Fitting a minibinder to a TfoX-like protein

The site on this TfoX-like protein from Rhodospirillales mixes awkward chemistry. Its helices present arginine and histidine, which offer hydrogen bonds, close beside leucine, valine and alanine, which favor nonpolar company. A binder has to cover the greasy groups without leaving the polar ones unsatisfied.

Target sequence: MSTPLGSLKNIGPATIRQLQEVGIADADALRSLGAVATYRRLKHAFPDQVTLTMAYALEGALLDCHWNRLPPERREYIRSTLRGA

Starting binder sequence: DALERFRARLGELVAAEGARELRRVVRELARTGRDQTVTLPEAEPSREPVRVHLLLTPAENGLASALARIEDERGRRRHVAATLPEEELRRALQ

In silico complex, binder last:
């Protein structure tokens, strides 16, 4: 797969390293798994470094949207999905 | 299949005497979807205890995410991850 993680909004070098550590090497892998499942991998692997903002960043990356401009309904969807788990 | 590859990769990190217990906790992960934690002997030559934490998360597109965190006695962590079709999880329950 060829679309690099670094081409996505919200995804910087440190996040790229974390994603690679948990088996997510490119944008297509991230899209297949989705923001919530990816966040759970990251939170489990790096519990002291990963906060809810990461979940918003990942969703924004998939939507081509800066995480601080993510629509409120998308934020609520993420929060509710995480609570329902 | 992806679940068997996940278990096989974990098995490479665990001593042979821990293989039955590893199989059991992976099956329990698939059956319940709940986190599993087990301490197993590391594969040769170390054989020291490693703490294995397993997480299974529903994902998009008919998939599930499996992650294992393996922590050795020095606190060093390794990760094994897999993205699994839900079909394989149902098969694991048979």
């Amino acid at each position: 797969m060829s679309t690099p993680l670094g081409s996505l909004k919200n995804i910087g070098p440190a996040t790229i390293r974390q994603l690679q550590e948990v088996g997510i090497a490119d944008a297509d892998a991230l899209r297949s798994l989705g923001a919530v499942a990816t966040y759970r991998r990251l939170k489990h692997a790096f519990p002291d470094q990963v906060t809810l903002t990461m979940a918003y960043a990942l969703e924004g990356a998939l939507l081509d949207c800066h995480w601080n401009r993510l629509p409120p309904e998308r934020r609520e969807y993420i929060r509710s999905t995480l609570r329902g788990a | 299949d992806a679940l068997e590859r996940f278990r096989a990769r974990l098995g490479e990190l665990v001593a042979a005497e821990g293989a039955r217990e590893l199989r059991r906790v992976v099956r329990e992960l698939a059956r319940t979807g709940r986190d599993q934690t087990v301490t197993l002997p590391e594969a040769e030559p170390s054989r020291e205890p490693v703490r294995v934490h397993l997480l299974l998360t529903p994902a998009e597109n008919g998939l599930a995410s499996a992650l294992a965190r393996i922590e050795d006695e020095r606190g060093r962590r390794r990760h094994v991850a897999a993205t699994l079709p839900e079909e394989e999880l149902r098969r694991a329950l048979q």

The 94-residue minibinder met this surface mainly with three β-strands. Each trial made one swap in the binder and compared the result with the incumbent, the best design up to that point. All structures and outcomes here were predicted by computer, and none was measured.

Trial 1. E60A, in strand 2, outperformed the starting design in silico. The glutamate had rested against target L33 while the two residues shared a backbone hydrogen bond. Alanine gave up the side-chain contact and kept the bond. A charged group is a poor companion for leucine, so removing it may have helped. E60A was carried forward.

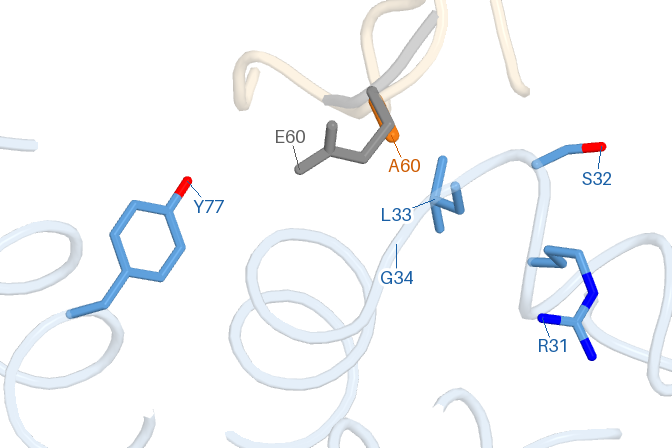
E60A beside target R31, S32, L33 and G34, with the old side chain gray, the new one orange and target residues blue, as in all close-ups. Dashes in these pictures mark polar contacts in a single prediction; the text goes by what most predictions agree on, which may be fewer bonds.

Trial 2. L55Q, also in strand 2, scored far below the incumbent. The leucine had lain against target R40 and H44, and with glutamine the binder could not be placed reliably. The arginine's hydrocarbon stem and the histidine's ring can both accept a nonpolar partner, a role that an amide probably filled poorly.

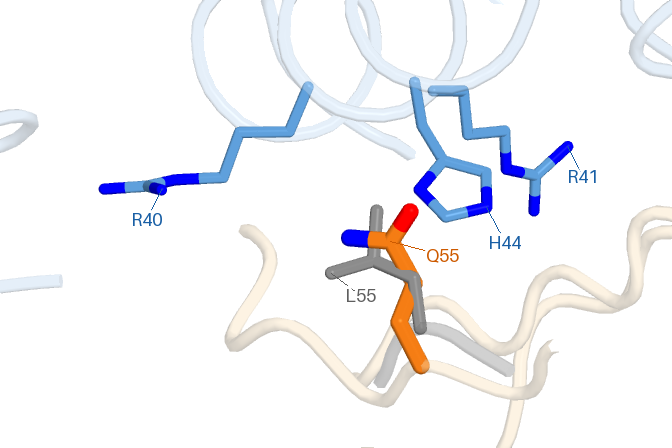
L55Q with target R40, R41 and H44.

Trial 3. N61L was predicted to be strongly deleterious. From the loop after strand 2, the asparagine had hydrogen-bonded to the backbone of target R31 and S32. A leucine side chain cannot make such bonds, and the variant's binding position became uncertain. The asparagine may have been anchoring this edge of the interface.

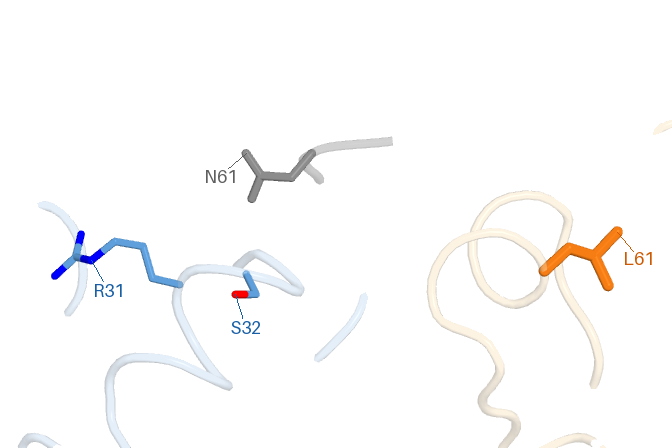
N61L, laid onto the earlier design's pose, with target R31 and S32.

Trial 4. L55Y underperformed badly in silico. Tyrosine replaced the leucine that met target R40 and H44, and no dependable model of the complex emerged. Together with the glutamine result, this suggested that the position was particular about shape, polarity or both.

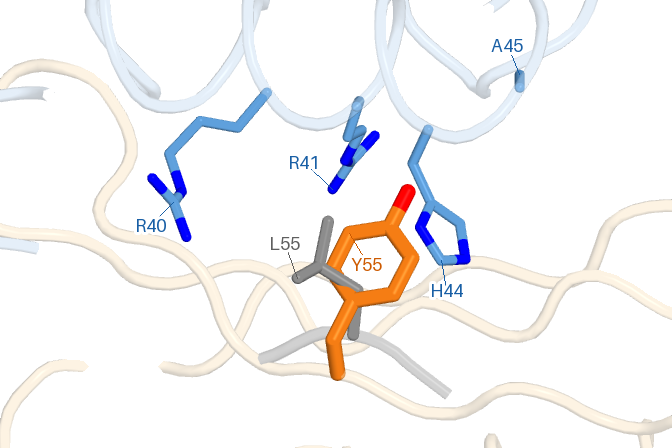
L55Y, laid onto the earlier design's pose, with target R40, R41, H44 and A45.

Trial 5. H79S, in strand 4, scored far below the incumbent. The histidine had hydrogen-bonded to target E21 and leaned on both E21 and A45. Serine is polar too, but was probably too short to reach across to the target, and the variant had no trustworthy binding pose.

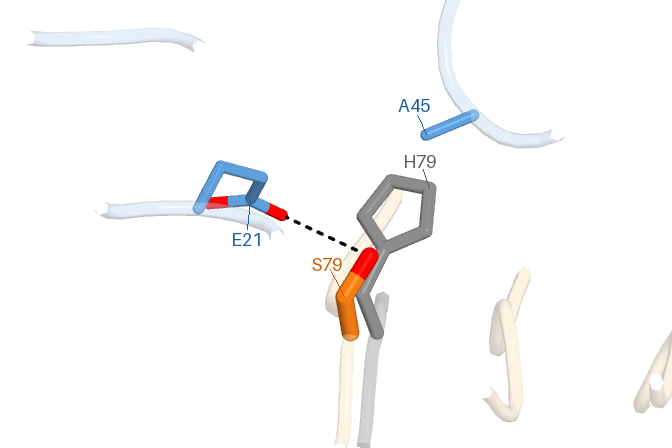
H79S with target E21 and A45.

Trial 6. L67S, in strand 3, outperformed the incumbent by a wide margin in silico. The leucine had touched target V22, R41 and H44, whereas serine touched just H44 and hydrogen-bonded to it. Other contacts shifted as well. Binder H53 gained a hydrogen bond to target H44, and binder R77 met target P47 and formed a salt bridge with D48, while binder H79 let go of target E21. A smaller, polar residue apparently let the sheet settle differently around the target histidine. The incumbent now carried E60A/L67S.

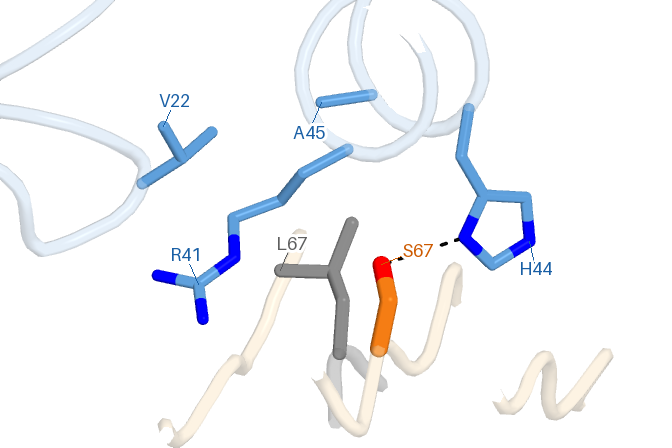
L67S with target V22, R41, H44 and A45.

Trial 7. L55F was predicted to be strongly deleterious. In the new incumbent the leucine sat against target H44, and phenylalanine left the binder without a reliable placement. Since phenylalanine is nonpolar, polarity alone could not account for the losses at this position. Leucine's size and branched shape seemed to matter.

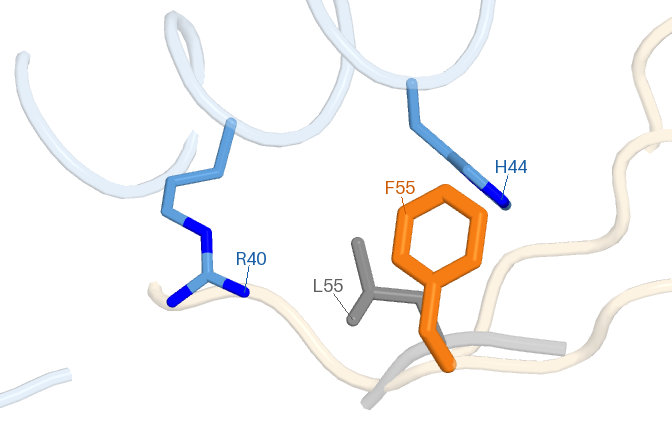
L55F, laid onto the earlier design's pose, with target R40 and H44.

Trial 8. A59G, in strand 2, scored above the incumbent. Alanine's methyl group had pressed on target L33, while glycine only grazed L33 and A37. Binder T83 also lost touch with target L33, and binder S67 kept its hydrogen bond to target H44 but no longer nestled against it. The contacts did not explain the gain, although extra room or backbone freedom might have helped. The incumbent became A59G/E60A/L67S.

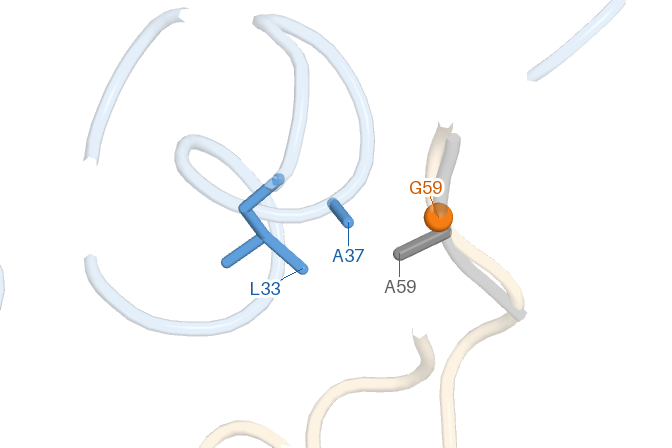
A59G with target L33 and A37.

Trial 9. A68L, in strand 3, underperformed severely in silico. Both alanine and leucine made only glancing contact with target H44, and binder S67 regained its close fit against that residue, so the interface offered no clear explanation. Neighboring side chains on a strand point to opposite faces, and the added bulk may have strained the binder's own fold.

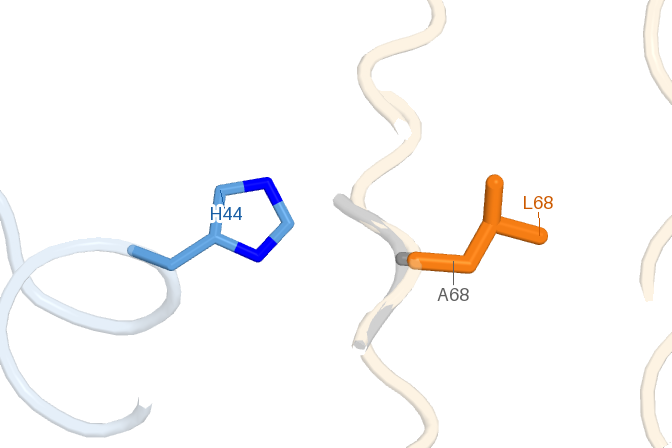
A68L with target H44.

Trial 10. A81L, in strand 4, scored far below the incumbent. Alanine had touched target R41, and leucine kept that contact while also reaching target V22. The extra nonpolar contact may have come at the price of crowding R41, which was hydrogen-bonded to binder S65, T83 and the backbone of A82.

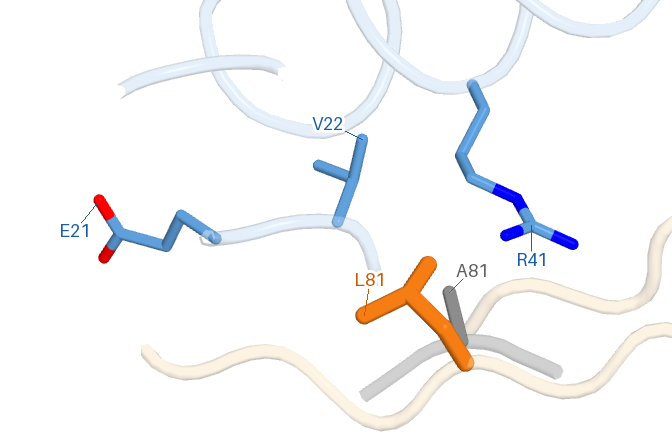
A81L with target E21, V22 and R41.

Trial 11. S67D was predicted to be neutral. Aspartate preserved serine's hydrogen bond to target H44 and lay against both H44 and R41. Binder H53 also drew closer to target H44, and binder H79 to target R41, with no net benefit. What serine and aspartate shared, and leucine lacked, was a short polar side chain bonding to H44, which was likely the useful feature. Serine stayed.

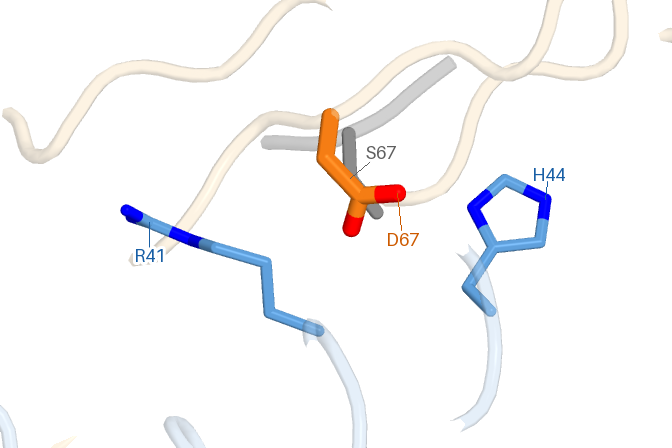
S67D with target R41 and H44.

Trial 12. A60F scored about level with the incumbent. The backbone hydrogen bond to target L33 survived, and the ring added contact with target L33 and G34, but binder N61 lost its bond to the backbone of target R31. These changes may have canceled out. Because a large ring was tolerated, the original glutamate's drawback was more plausibly charge than size. Alanine was retained.

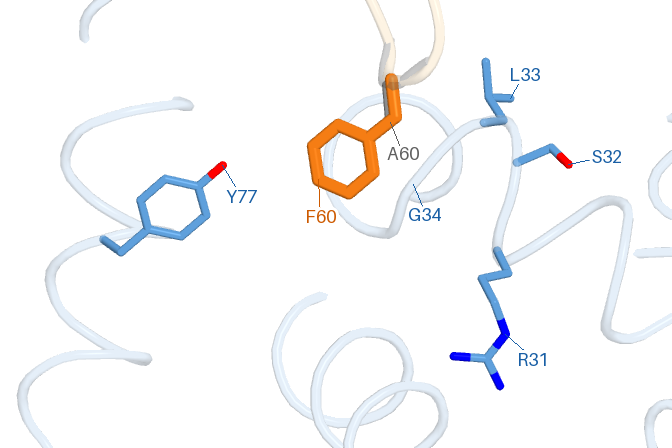
A60F with target R31, S32, L33 and G34.

Trial 13. H53K, in strand 2, was predicted to be strongly deleterious. The histidine side chain had hydrogen-bonded to target H44, whereas the lysine bonded to it through backbone. A long, flexible cation was apparently a poor substitute for the compact ring, perhaps more so near an arginine-rich helix.

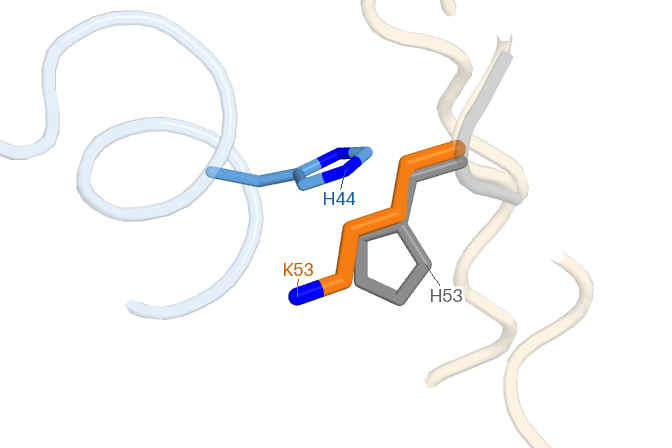
H53K with target H44.

Trial 14. L55F, now tried in the design carrying A59G, again scored far below the incumbent. Replacing the leucine next to target H44 once more left the complex without a dependable pose. The glycine farther along the strand had not made the aromatic ring acceptable.

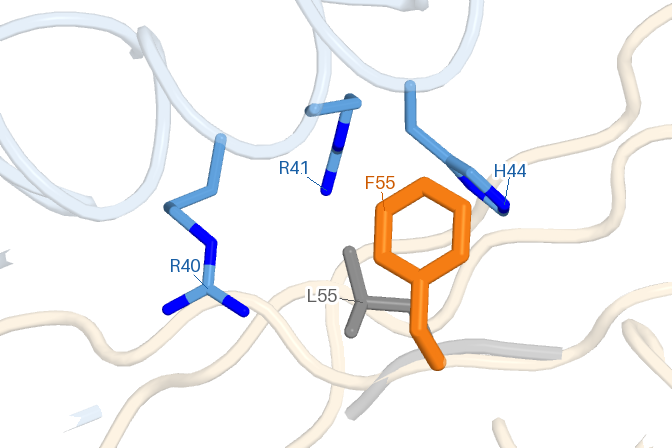
L55F, laid onto the earlier design's pose, with target R40, R41 and H44.

Trial 15. A64S, in strand 3, was predicted to be neutral. Alanine and serine each just brushed target L33, and the added hydroxyl found no partner on the target. This modest change on the fringe of the interface was not kept.

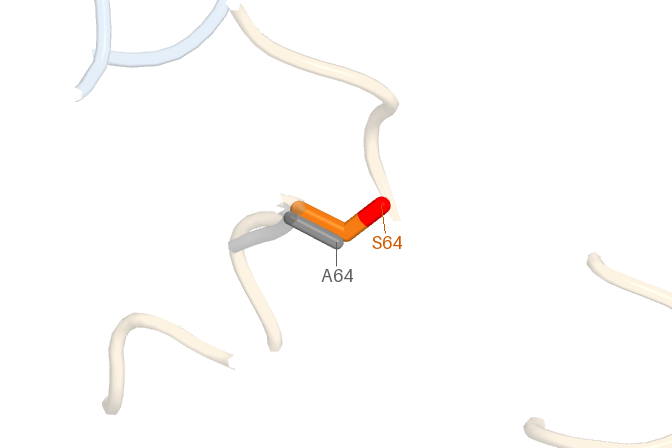
A64S, with no target residue close enough to be drawn.

Trial 16. T83I, in strand 4, underperformed heavily in silico. The threonine had hydrogen-bonded to target R41, and with isoleucine the binder's placement became unreliable. Both residues branch at the β-carbon, but isoleucine has an ethyl group where threonine has a hydroxyl. The missing bond was a likely cause, possibly compounded by bulk.

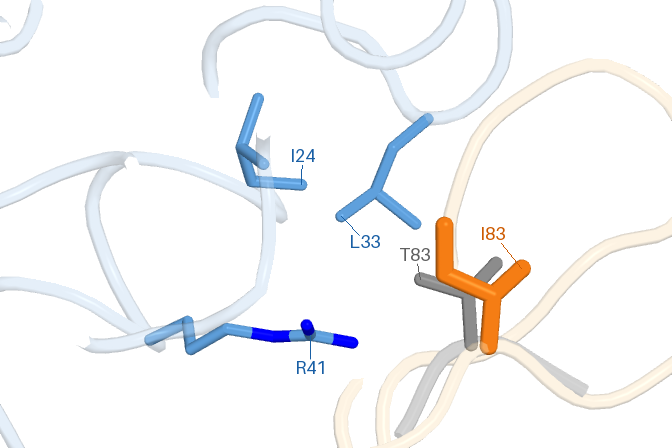
T83I with target I24, L33 and R41.

Trial 17. H79M scored about the same as the incumbent. By now the histidine rested on target V22 and A45, and methionine kept the A45 contact alone. Set against the earlier loss with serine, albeit in a different background, this suggested that reach mattered more here than hydrogen bonding. Histidine remained.

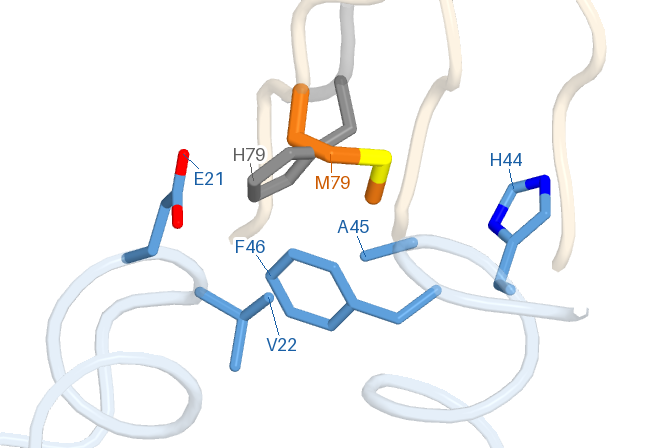
H79M with target E21, V22, H44 and A45.

Trial 18. A68R was predicted to be strongly deleterious. Like alanine, arginine scarcely met target H44, yet binder H53 lost its hydrogen bond to that residue and binder N61 lost its bond to the backbone of target R31. Two chemically different large residues had now fared poorly here, pointing to an indirect cost of size.

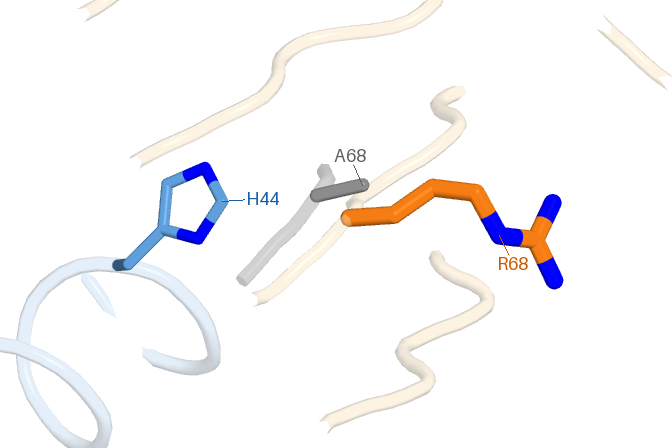
A68R with target H44.

Trial 19. G18V, in helix 2, scored far below the incumbent. Neither glycine nor valine made lasting contact with the target. Even so, binder D35 gained a salt bridge with target R40 and touched target A85, while binder R77 lost its salt bridge with target D48. Valine may have altered the binder's internal packing and thereby shifted how it sat.

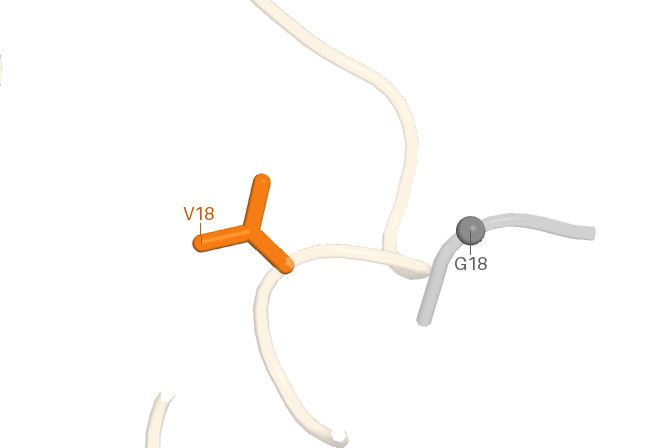
G18V, with the old binder laid onto the new pose and no target residue close enough to be drawn.

The best design overall was A59G/E60A/L67S, which far outperformed the starting design in silico and had a confidently predicted interface.

Final binder sequence: DALERFRARLGELVAAEGARELRRVVRELARTGRDQTVTLPEAEPSREPVRVHLLLTPGANGLASASARIEDERGRRRHVAATLPEEELRRALQ

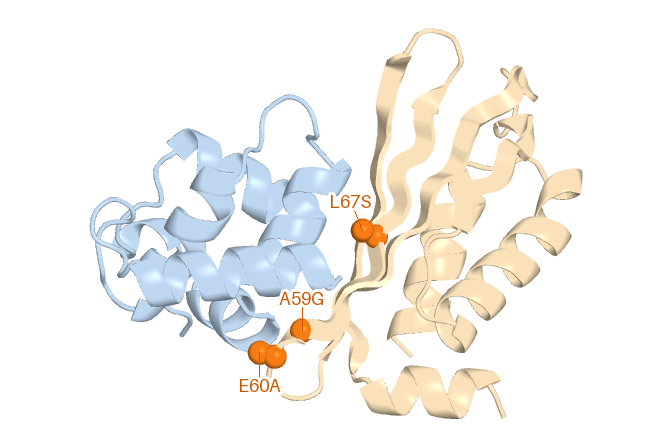
The whole final complex, with the target pale blue, the binder pale orange and the side chains that differ from the start shown as orange spheres.

For this target, the predictions favored a close-fitting sheet organized around three places. At target H44, they favored histidine at binder position 53, leucine at 55 and a short hydrogen-bonding residue, serine or aspartate, at 67, with binder R69 bonding to the target backbone. At target R41, they favored the hydroxyl of binder T83 and a small residue at 81, alongside bonds from binder S65 and the A82 backbone. Along target R31 to L33, they favored glycine at binder position 59, an uncharged residue at 60 with its backbone bond intact, and asparagine at 61.

Around these, binder position 79 suited a side chain long enough to reach target A45. Binder T57, L63 and R77 supplied further contacts, including the salt bridge from R77 to target D48, but were never varied. The predictions disfavored glutamine or aromatic rings at binder position 55, lysine at 53, serine at 79, nonpolar residues at 61, 67 and 83, and added bulk at 18, 68 and 81. Every swap that was kept made a side chain smaller, and extra contact alone was no guide to better predicted binding.